# Substitutions in a nanobody against a mycobacterial Clp R domain

The target was a Clp R domain-containing protein from an unclassified Mycobacterium, and the sequence used may represent just one domain of it. The site spanned helices and loops, mixing acidic side chains with small hydrophobic and polar ones. All structures and binding effects described here were computed, and none were measured.

Target sequence: MFERFTETARQSIVGSQREAKSLNQASVGAELLLVSVLDQPDPILGPILESHGINAAAVRGRIWAVCDAGGETPSGHIPFSPEVKKALELSLRESLGLGHTEIGPLHLLLGVLAEGDNAGVQTLRDLNVDVAALTRELKTRAG

Starting nanobody: QVQLVESGGGLVQPGRSLRLSCAASGYNIKFSRKAWYRQAPGKQRELVASINRHGSTNYADSVKGRFTISRDNGKNTVYLQMNSLKPEDTAVYYCNVGRPLYWGQGTQVTVSS

Modelled complex:
């Protein structure tokens, strides 16, 4: 799976783990993967996200409501949540379904949206994002 | 539409117990901080108890050891077990999820002889 990831997709994944540790989270949640994807410059994603009112600052403003800092600093590797594990699997399916050979930040986002029942999607809904419309536009512009 | 509906309040004698419930709809509580706040007449709203998505809890000093926050993610419901109630616990109790966004309308708890 990781061998298909672009460098920016790998940095999104690493960034999400770093954020989880800094926020004392027991697992890497989908909202942290989401914000780490948003931190990556991308000429396709950027304009789409802006048109839907999505930016890293807005998502980070909601992270406090979703994550709430944990009590104890984790002493080891922080595992992905079950929702993120599934989103990563779905990211591969989204890439293959589009006829692509790599998994980039766009596919990571599509994986989070396809998983659907996670804190990343909830964060977008709290920001009044039409998730179905976003998903449709992302697939249209990627294809 | 997010709705939070509190129940379980009422009039009770000192030393008794109540259990408050907050049923959420339109929002999945498992992903966020859940909290109970209270507001007594003439006072500001204060945090009573919170539970984060990983199960870690925090309590106001005035209720520690007497109150227990819990949740049932399957029922999308937050609870506050209030034991050894005192007249000072008299207040309207509010459920909060996904701060600052979603609040219930409140349930009255009155502790009086």
């Amino acid at each position: 799976m990781f061998e298909r990831f672009t460098e920016t997709a790998r940095q999104s994944i690493v960034g999400s783990q770093r954020e989880a540790k800094s926020l004392n989270q027991a697992s890497v949640g989908a909202e942290l993967l989401l914000v780490s994807v948003l931190d990556q410059p991308d000429p396709i994603l950027g304009p789409i996200l802006e048109s839907h009112g999505i930016n890293a600052a807005a998502v980070r403003g909601r992270i406090w409501a979703v994550c709430d800092a944990g009590g104890e600093t984790p002493s080891g590797h922080i595992p992905f949540s079950p929702e993120v594990k599934k989103a990563l699997e779905l990211s591969l399916r989204e890439s293959l379904g589009l006829g692509h050979t790599e998994i980039g930040p766009l596919h990571l986002l599509l994986g989070v949206l396809a998983e659907g029942d996670n804190a990343g999607v909830q964060t977008l809904r709290d920001l009044n994002v039409d998730v179905a419309a976003l998903t449709r536009e992302l697939k249209t512009r990627a294809g | 539409q997010v709705q939070l509906v509190e129940s379980g309040g009422g009039l009770v004698q000192p030393g008794r117990s109540l259990r408050l419930s907050c049923a959420a709809s339109g929002y999945n509580i498992k992903f966020s901080r859940k909290a109970w706040y209270r507001q007594a007449p003439g006072k500001q709203r204060e945090l009573v108890a919170s539970i984060n998505r990983h199960g870690s809890t925090n309590y106001a000093d005035s209720v520690k050891g007497r109150f227990t926050i819990s949740r049932d993610n399957g029922k999308n419901t937050v609870y506050l077990q209030m034991n050894s109630l005192k007249p000072e616990d008299t207040a309207v109790y509010y459920c909060n999820v996904g701060r600052p966004l979603y609040w219930g309308q409140g349930t009255q708890v009155t502790v009086s002889s």

Numbering is sequential along each chain and follows no antibody scheme. Each trial was built on and compared with the working design, meaning the best design up to that point, initially the starting nanobody.

## Trial 1: N52E

Asn52, in the binder's CDR2, rested against the target's Asp68. The N52E variant was predicted to bind more weakly than the working design and was dropped. It had no reliable pose, but the long glutamate may have brought its negative charge unfavorably near that aspartate.

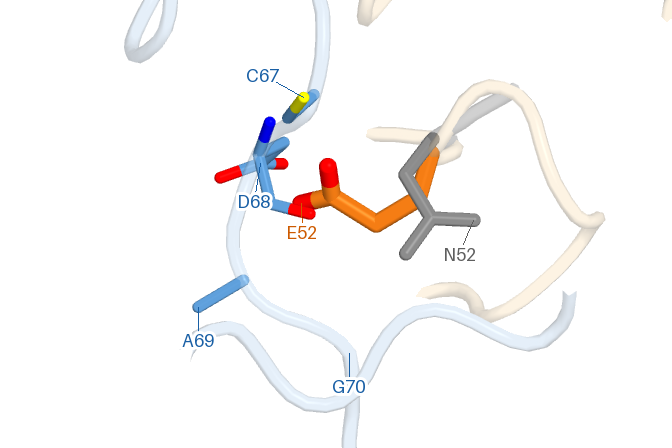
N52E laid onto the earlier pose near target Cys67 and Asp68, with the old side chain gray, the new one orange and target residues blue. The close-ups each come from a single predicted structure, whose polar contacts are dashed; only those that persist from model to model count as bonds in the text.

## Trial 2: K30Y, R33K and L101W

In CDR1, Lys30 formed salt bridges with target Glu83 and Asp117, and Arg33 touched target Asp68. In CDR3, Leu101 lay against target Arg62 and Asp126. In terms of predicted binding, replacing all three was a large step backward. No dependable pose emerged. Losing the lysine's charge may have mattered, but the substitutions' effects could not be separated.

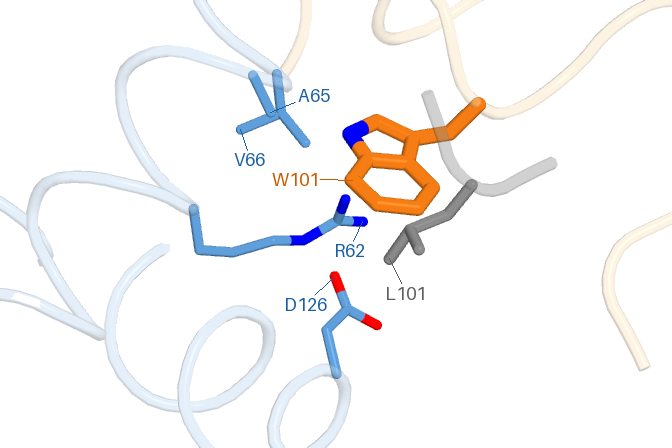
L101W beside target Arg62, Ala65, Val66 and Asp126.

## Trial 3: R53F

Arg53 in CDR2 hydrogen-bonded to target Gln25 and paired with the charge of target Glu31. From what the model said, R53F likely diminished binding severely. The variant could not be placed with confidence. Phenylalanine cannot donate a side-chain hydrogen bond, so it probably left the glutamate without a polar partner.

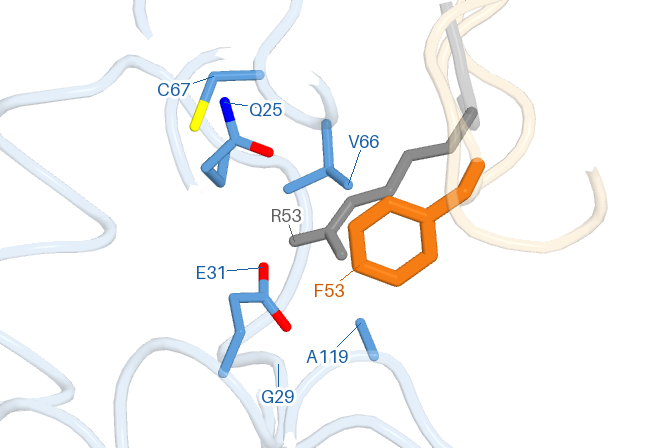
R53F among target Gln25, Glu31, Val66, Cys67 and Ala119.

## Trial 4: R99S

Arg99 in CDR3 lay along the target's Trp64 and Ala65 and formed a salt bridge with its Asp68. The R99S variant was expected to bind on par with the working design and was not kept. Serine only grazed target Arg62, Ala65 and Val66, suggesting that arginine offered little net benefit in this setting.

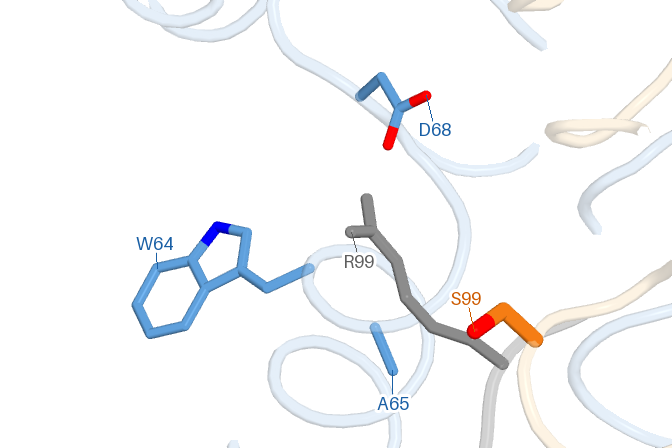
R99S near target Trp64, Ala65 and Asp68.

## Trial 5: N52D

This substitution made binder Asn52, which touched target Asp68, acidic without lengthening it. For modelled binding, N52D was neither a gain nor a loss, and asparagine stayed. The aspartate sat near the like charge of Asp68. New hydrogen bonds, from the binder's Asn28 backbone to target Gln122 and from binder Tyr102 to target Arg62, may have offset the repulsion.

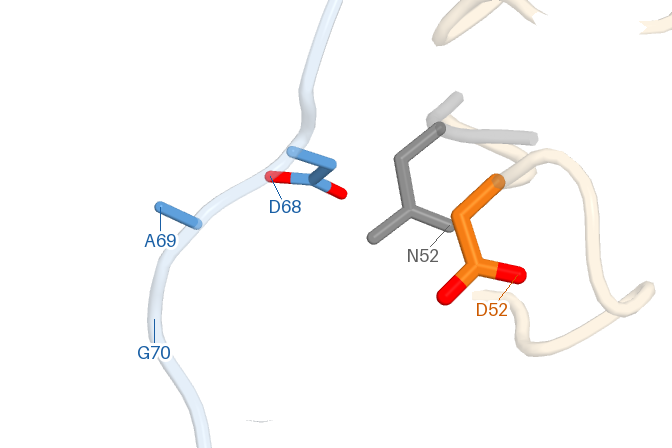
N52D beside target Asp68, Ala69 and Gly70.

## Trial 6: L101F

Leu101 in CDR3 contacted target Arg62 and Asp126. According to the model, L101F likely had little effect on binding, so leucine remained. The ring met target Arg62 and Ala65, and binder Tyr102 gained a hydrogen bond to Arg62, while binder Lys30 lost its salt bridge to target Glu83. The extra bulk apparently just traded contacts.

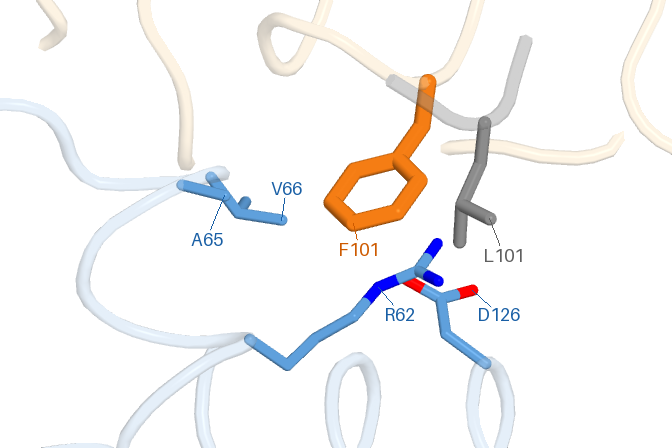
L101F with target Arg62, Ala65, Val66 and Asp126.

## Trial 7: F31W

Phe31 in CDR1 covered target Asp117, Asn118 and Ala119. The F31W variant was predicted to bind more strongly, and it became the working design.

Tryptophan kept those contacts and also reached target Gln122. Binder Asn28 exchanged its hydrogen bond to target Asp117 for a backbone bond to Gln122, binder Tyr102 bonded to target Arg62, and binder Arg53 lost its bond to target Gln25. The broader ring probably helped by covering more of this patch.

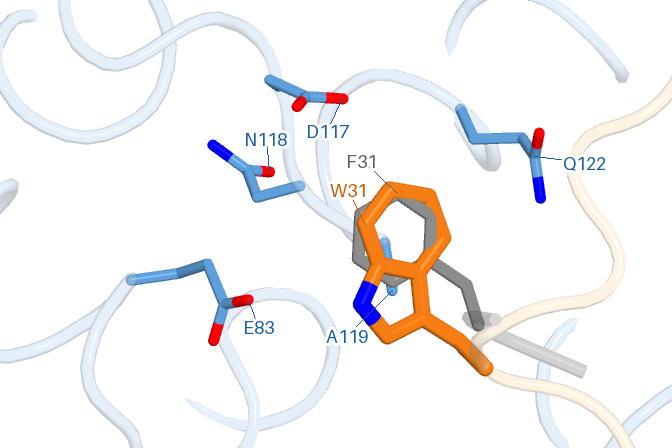
F31W against target Asp117, Asn118, Ala119 and Gln122.

## Trial 8: R99S

With Trp31 in place, binder Arg99 touched target Trp64 and hydrogen-bonded to the backbone of target Cys67, while its own backbone bonded to that of target Ala65. In computed binding, R99S was a large step backward, with no trustworthy pose. Serine was probably too short to replace contacts that this design relied on. A substitution that is neutral in one background can be costly in another.

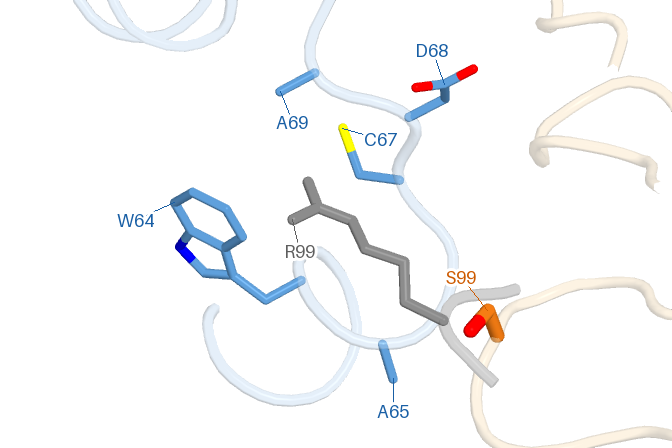
R99S laid onto the earlier pose near target Trp64, Ala65, Cys67 and Asp68.

## Trial 9: N52S

Binder Asn52 still leaned on target Asp68. The model indicated that N52S likely diminished binding. Serine kept that contact, but nearby binder His54 lost its hydrogen bond to the backbone of target Ala26. The smaller residue may have supported the shape of CDR2 less well.

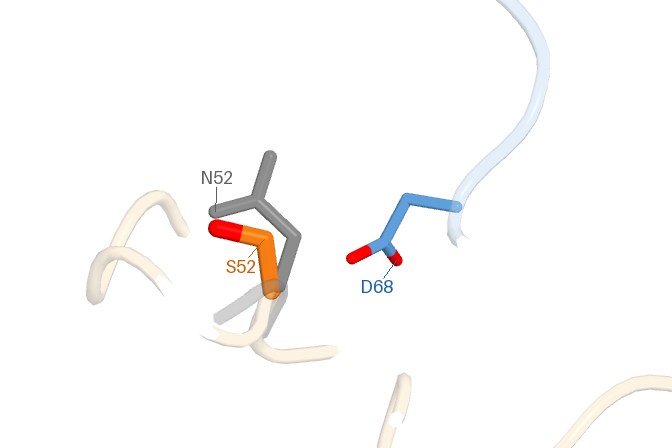
N52S next to target Asp68.

## Trial 10: K30R, N52D and R99G

Binder Lys30 paired with target Glu83, binder Asn52 touched target Asp68, and binder Arg99 engaged target Trp64, Ala65 and Cys67. The triple variant was expected to bind more weakly than the working design.

Arg30 found no lasting partner, Asp52 lay against the like-charged Asp68, and Gly99 only brushed the target. Contacts changed elsewhere too, with binder Trp31 leaving target Gln122 and reaching Glu83. Lost charge pairing, repulsion and a more flexible CDR3 could each have contributed.

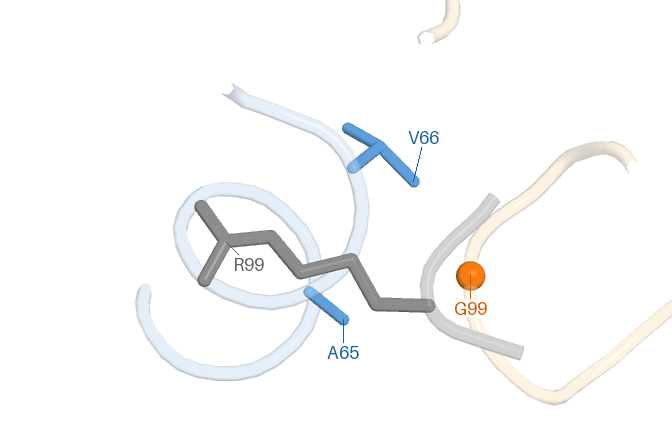
R99G near target Ala65 and Val66, with the old binder laid onto the new pose.

## Trial 11: H54F

His54 in CDR2 hydrogen-bonded to target Gln25 and to the backbone of target Ala26, on which it also rested. In terms of predicted binding, H54F was neither a gain nor a loss, and histidine stayed. Phenylalanine lay against both residues, and binder Arg99 gained a bond to the backbone of target Trp64. Ring packing may have compensated for the lost hydrogen bonds.

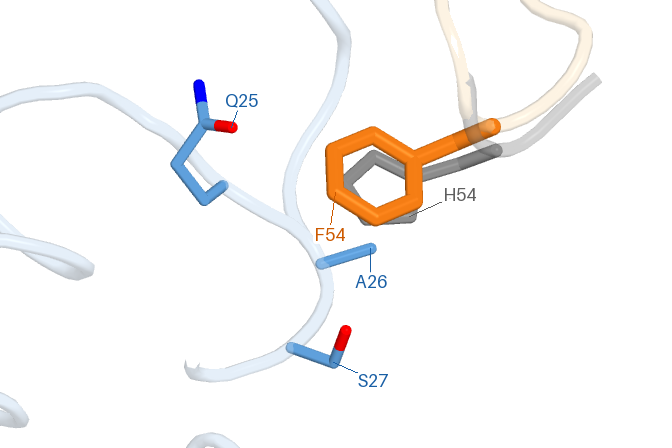
H54F beside target Gln25, Ala26 and Ser27.

## Trial 12: R33L

Arg33 in CDR1 touched target Asp68 and shared a backbone-to-backbone hydrogen bond with target Val66. From what the model said, R33L likely weakened binding sharply. The pose was uncertain, but a branched hydrocarbon plausibly suited the acidic neighbor less well than a flexible, positive side chain.

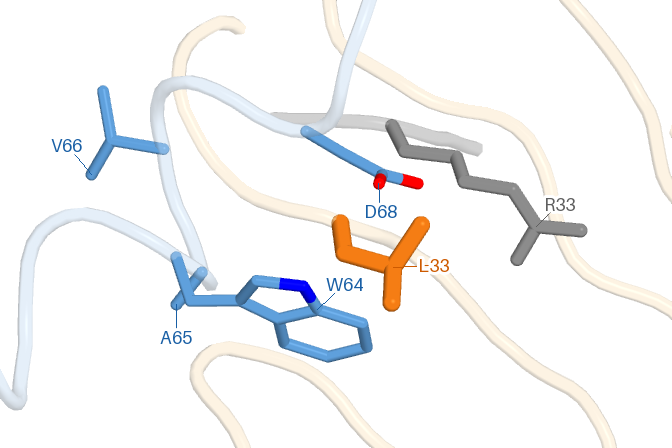
R33L near target Trp64, Ala65, Val66 and Asp68.

## Trial 13: H54M

Methionine replaced binder His54, the partner of target Gln25 and Ala26. The H54M variant was predicted to bind more weakly than the working design. The new side chain made only glancing contact with target Ala26 and Ser27. Since phenylalanine had been tolerated, a flat ring seemed to matter more here than hydrophobicity alone.

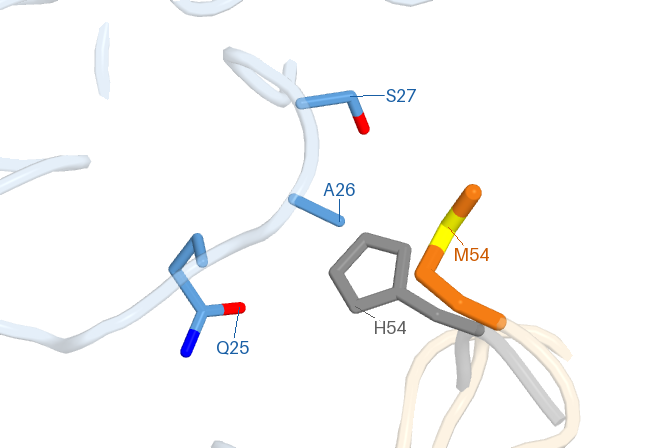
H54M beside target Gln25, Ala26 and Ser27.

## Trial 14: P100N

Pro100 in CDR3 had no persistent contact with the target. For modelled binding, P100N was a large improvement, and it joined F31W in the working design.

Asparagine made no stable contact either, but neighboring Arg99 gained packing against target Ala65 and a hydrogen bond to the backbone of target Trp64. Removing proline's backbone constraint may have let the loop settle better, although the contacts alone did not explain the size of the gain.

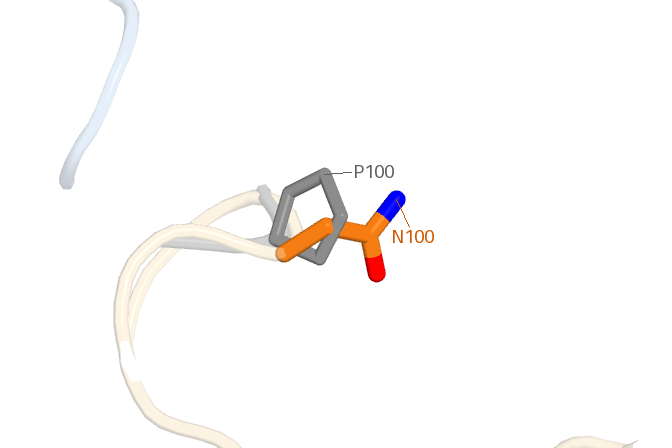
P100N, with no target residue close enough to be drawn.

## Trial 15: W31H, R53H and R99S

Binder Trp31 covered target Asp117 to Ala119 and Gln122, binder Arg53 paired with target Glu31, and binder Arg99 held target Trp64, Ala65 and Cys67. The model suggested that the three substitutions together likely enhanced binding, and all were carried forward.

The pose shifted. His31 kept the ring packing and added hydrogen bonds to the side chain and backbone of target Asp117. His53 hydrogen-bonded to target Glu31 and nestled against target Val66, Cys67 and Ala119. Ser99 touched target Ala65 and Val66, and its backbone bonded to target Arg62.

Elsewhere, binder Tyr27 and Ser50 gained hydrogen bonds to target Asp126 and Asp68, respectively. Binder Lys30 switched from target Glu83 to Asp117, and binder Arg33 lost its backbone bond to target Val66. Smaller polar side chains may have allowed a closer fit, but no single substitution could take the credit.

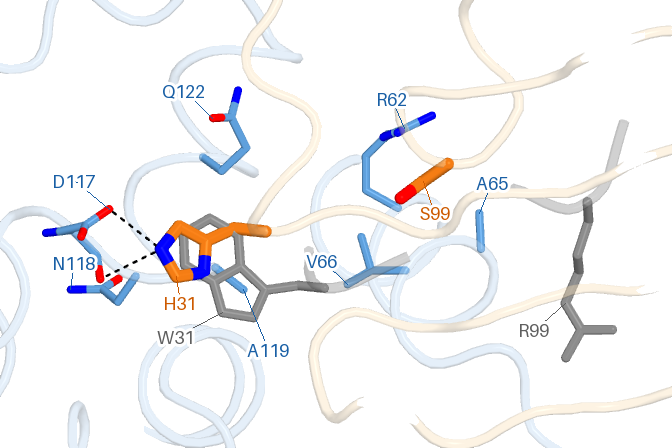
W31H and R99S with target Arg62, Ala65, Val66, Asp117 and Gln122.

## Trial 16: K30R

Binder Lys30 now formed a salt bridge with target Asp117. The K30R variant was expected to bind on par with the working design, so lysine was retained. Arginine only skimmed target Glu83 and Asp117, suggesting that a positive charge nearby served about as well as a defined salt bridge.

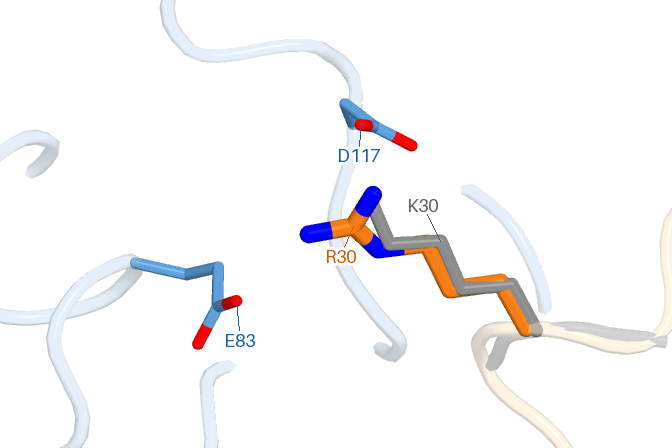
K30R near target Glu83 and Asp117.

## Trial 17: Y27F

Tyr27 in CDR1 lay against target Gln122 and Asp126 and hydrogen-bonded to the latter. In computed binding, Y27F was a large step backward. Phenylalanine kept only the Gln122 contact. Binder His53 also lost its packing with target Val66 and Cys67, and binder Asn58 its bond to the backbone of target Asp68. The tyrosine hydroxyl thus seemed to anchor the wider pose.

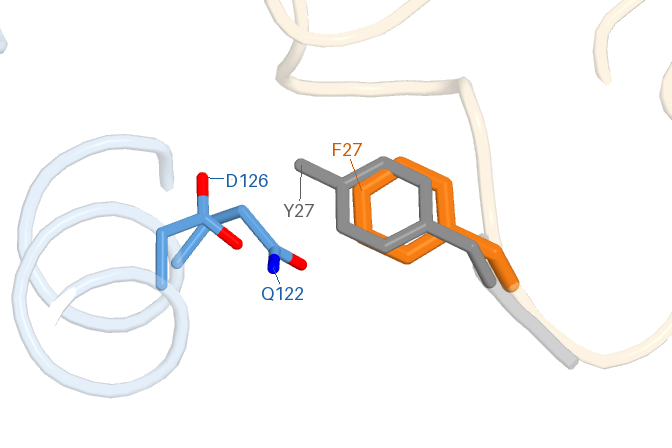
Y27F beside target Gln122 and Asp126.

## Trial 18: Y27D, K30V and N52D

Binder Tyr27 engaged target Gln122 and Asp126, and binder Lys30 paired with target Asp117. Binder Asn52 now hydrogen-bonded to target Gln25 and the backbone of target Cys67. According to the model, this combination likely diminished binding greatly. No convincing pose was found. Adding acids and removing a lysine probably caused repulsion at this acidic site, though the individual effects were unresolved.

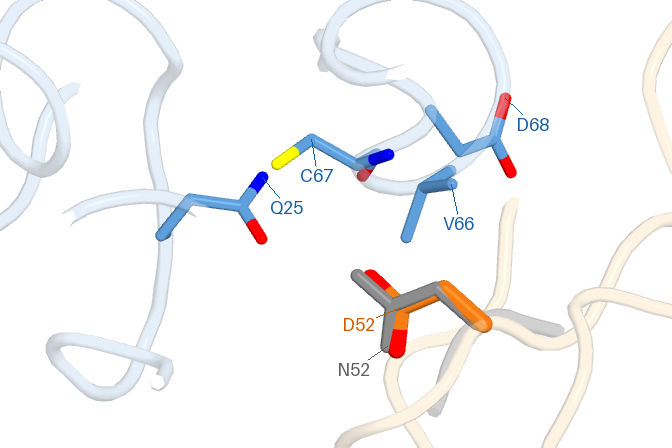
N52D laid onto the earlier pose near target Gln25, Val66, Cys67 and Asp68.

## The final design: F31H, R53H, R99S and P100N

The best design came from trial 15. It was predicted to bind far better than the starting nanobody, with a confidently modelled interface.

Final nanobody: QVQLVESGGGLVQPGRSLRLSCAASGYNIKHSRKAWYRQAPGKQRELVASINHHGSTNYADSVKGRFTISRDNGKNTVYLQMNSLKPEDTAVYYCNVGSNLYWGQGTQVTVSS

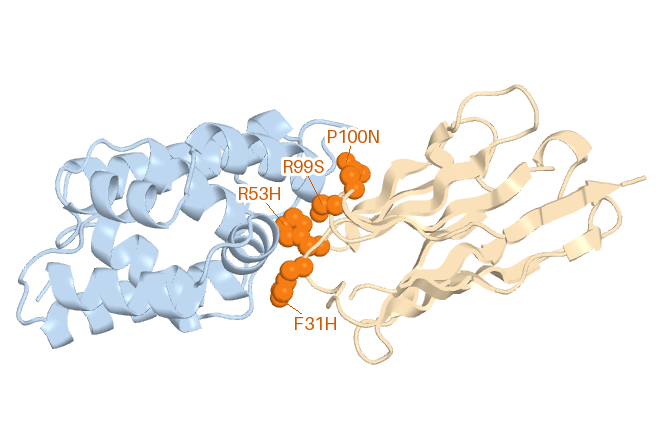
The whole final complex, with the target pale blue, the binder pale orange and the side chains of F31H, R53H, R99S and P100N as orange spheres.

## What this target wants from a binder

The predictions favored hydrogen-bond donors facing the target's acids, especially rings that could also pack. Binder Tyr27 met target Asp126, binder His31 met target Asp117, and binder His53 met target Glu31. The tyrosine hydroxyl had the clearest support, since the histidines arrived only in combination.

Around these binder positions, the predictions favored positive charges at 30 and 33, asparagine at 52 and an aromatic ring at 54, with Ser50 and Asn58 bonding to target Asp68. In CDR3, they preferred asparagine to proline at 100 and accepted leucine or phenylalanine at 101. Serine at 99 suited the final pose, but its effect depended on the surrounding sequence.

The predictions argued against purely hydrophobic replacements at binder positions 27, 33 and 53, and against methionine at 54. Added negative charge was at best neutral.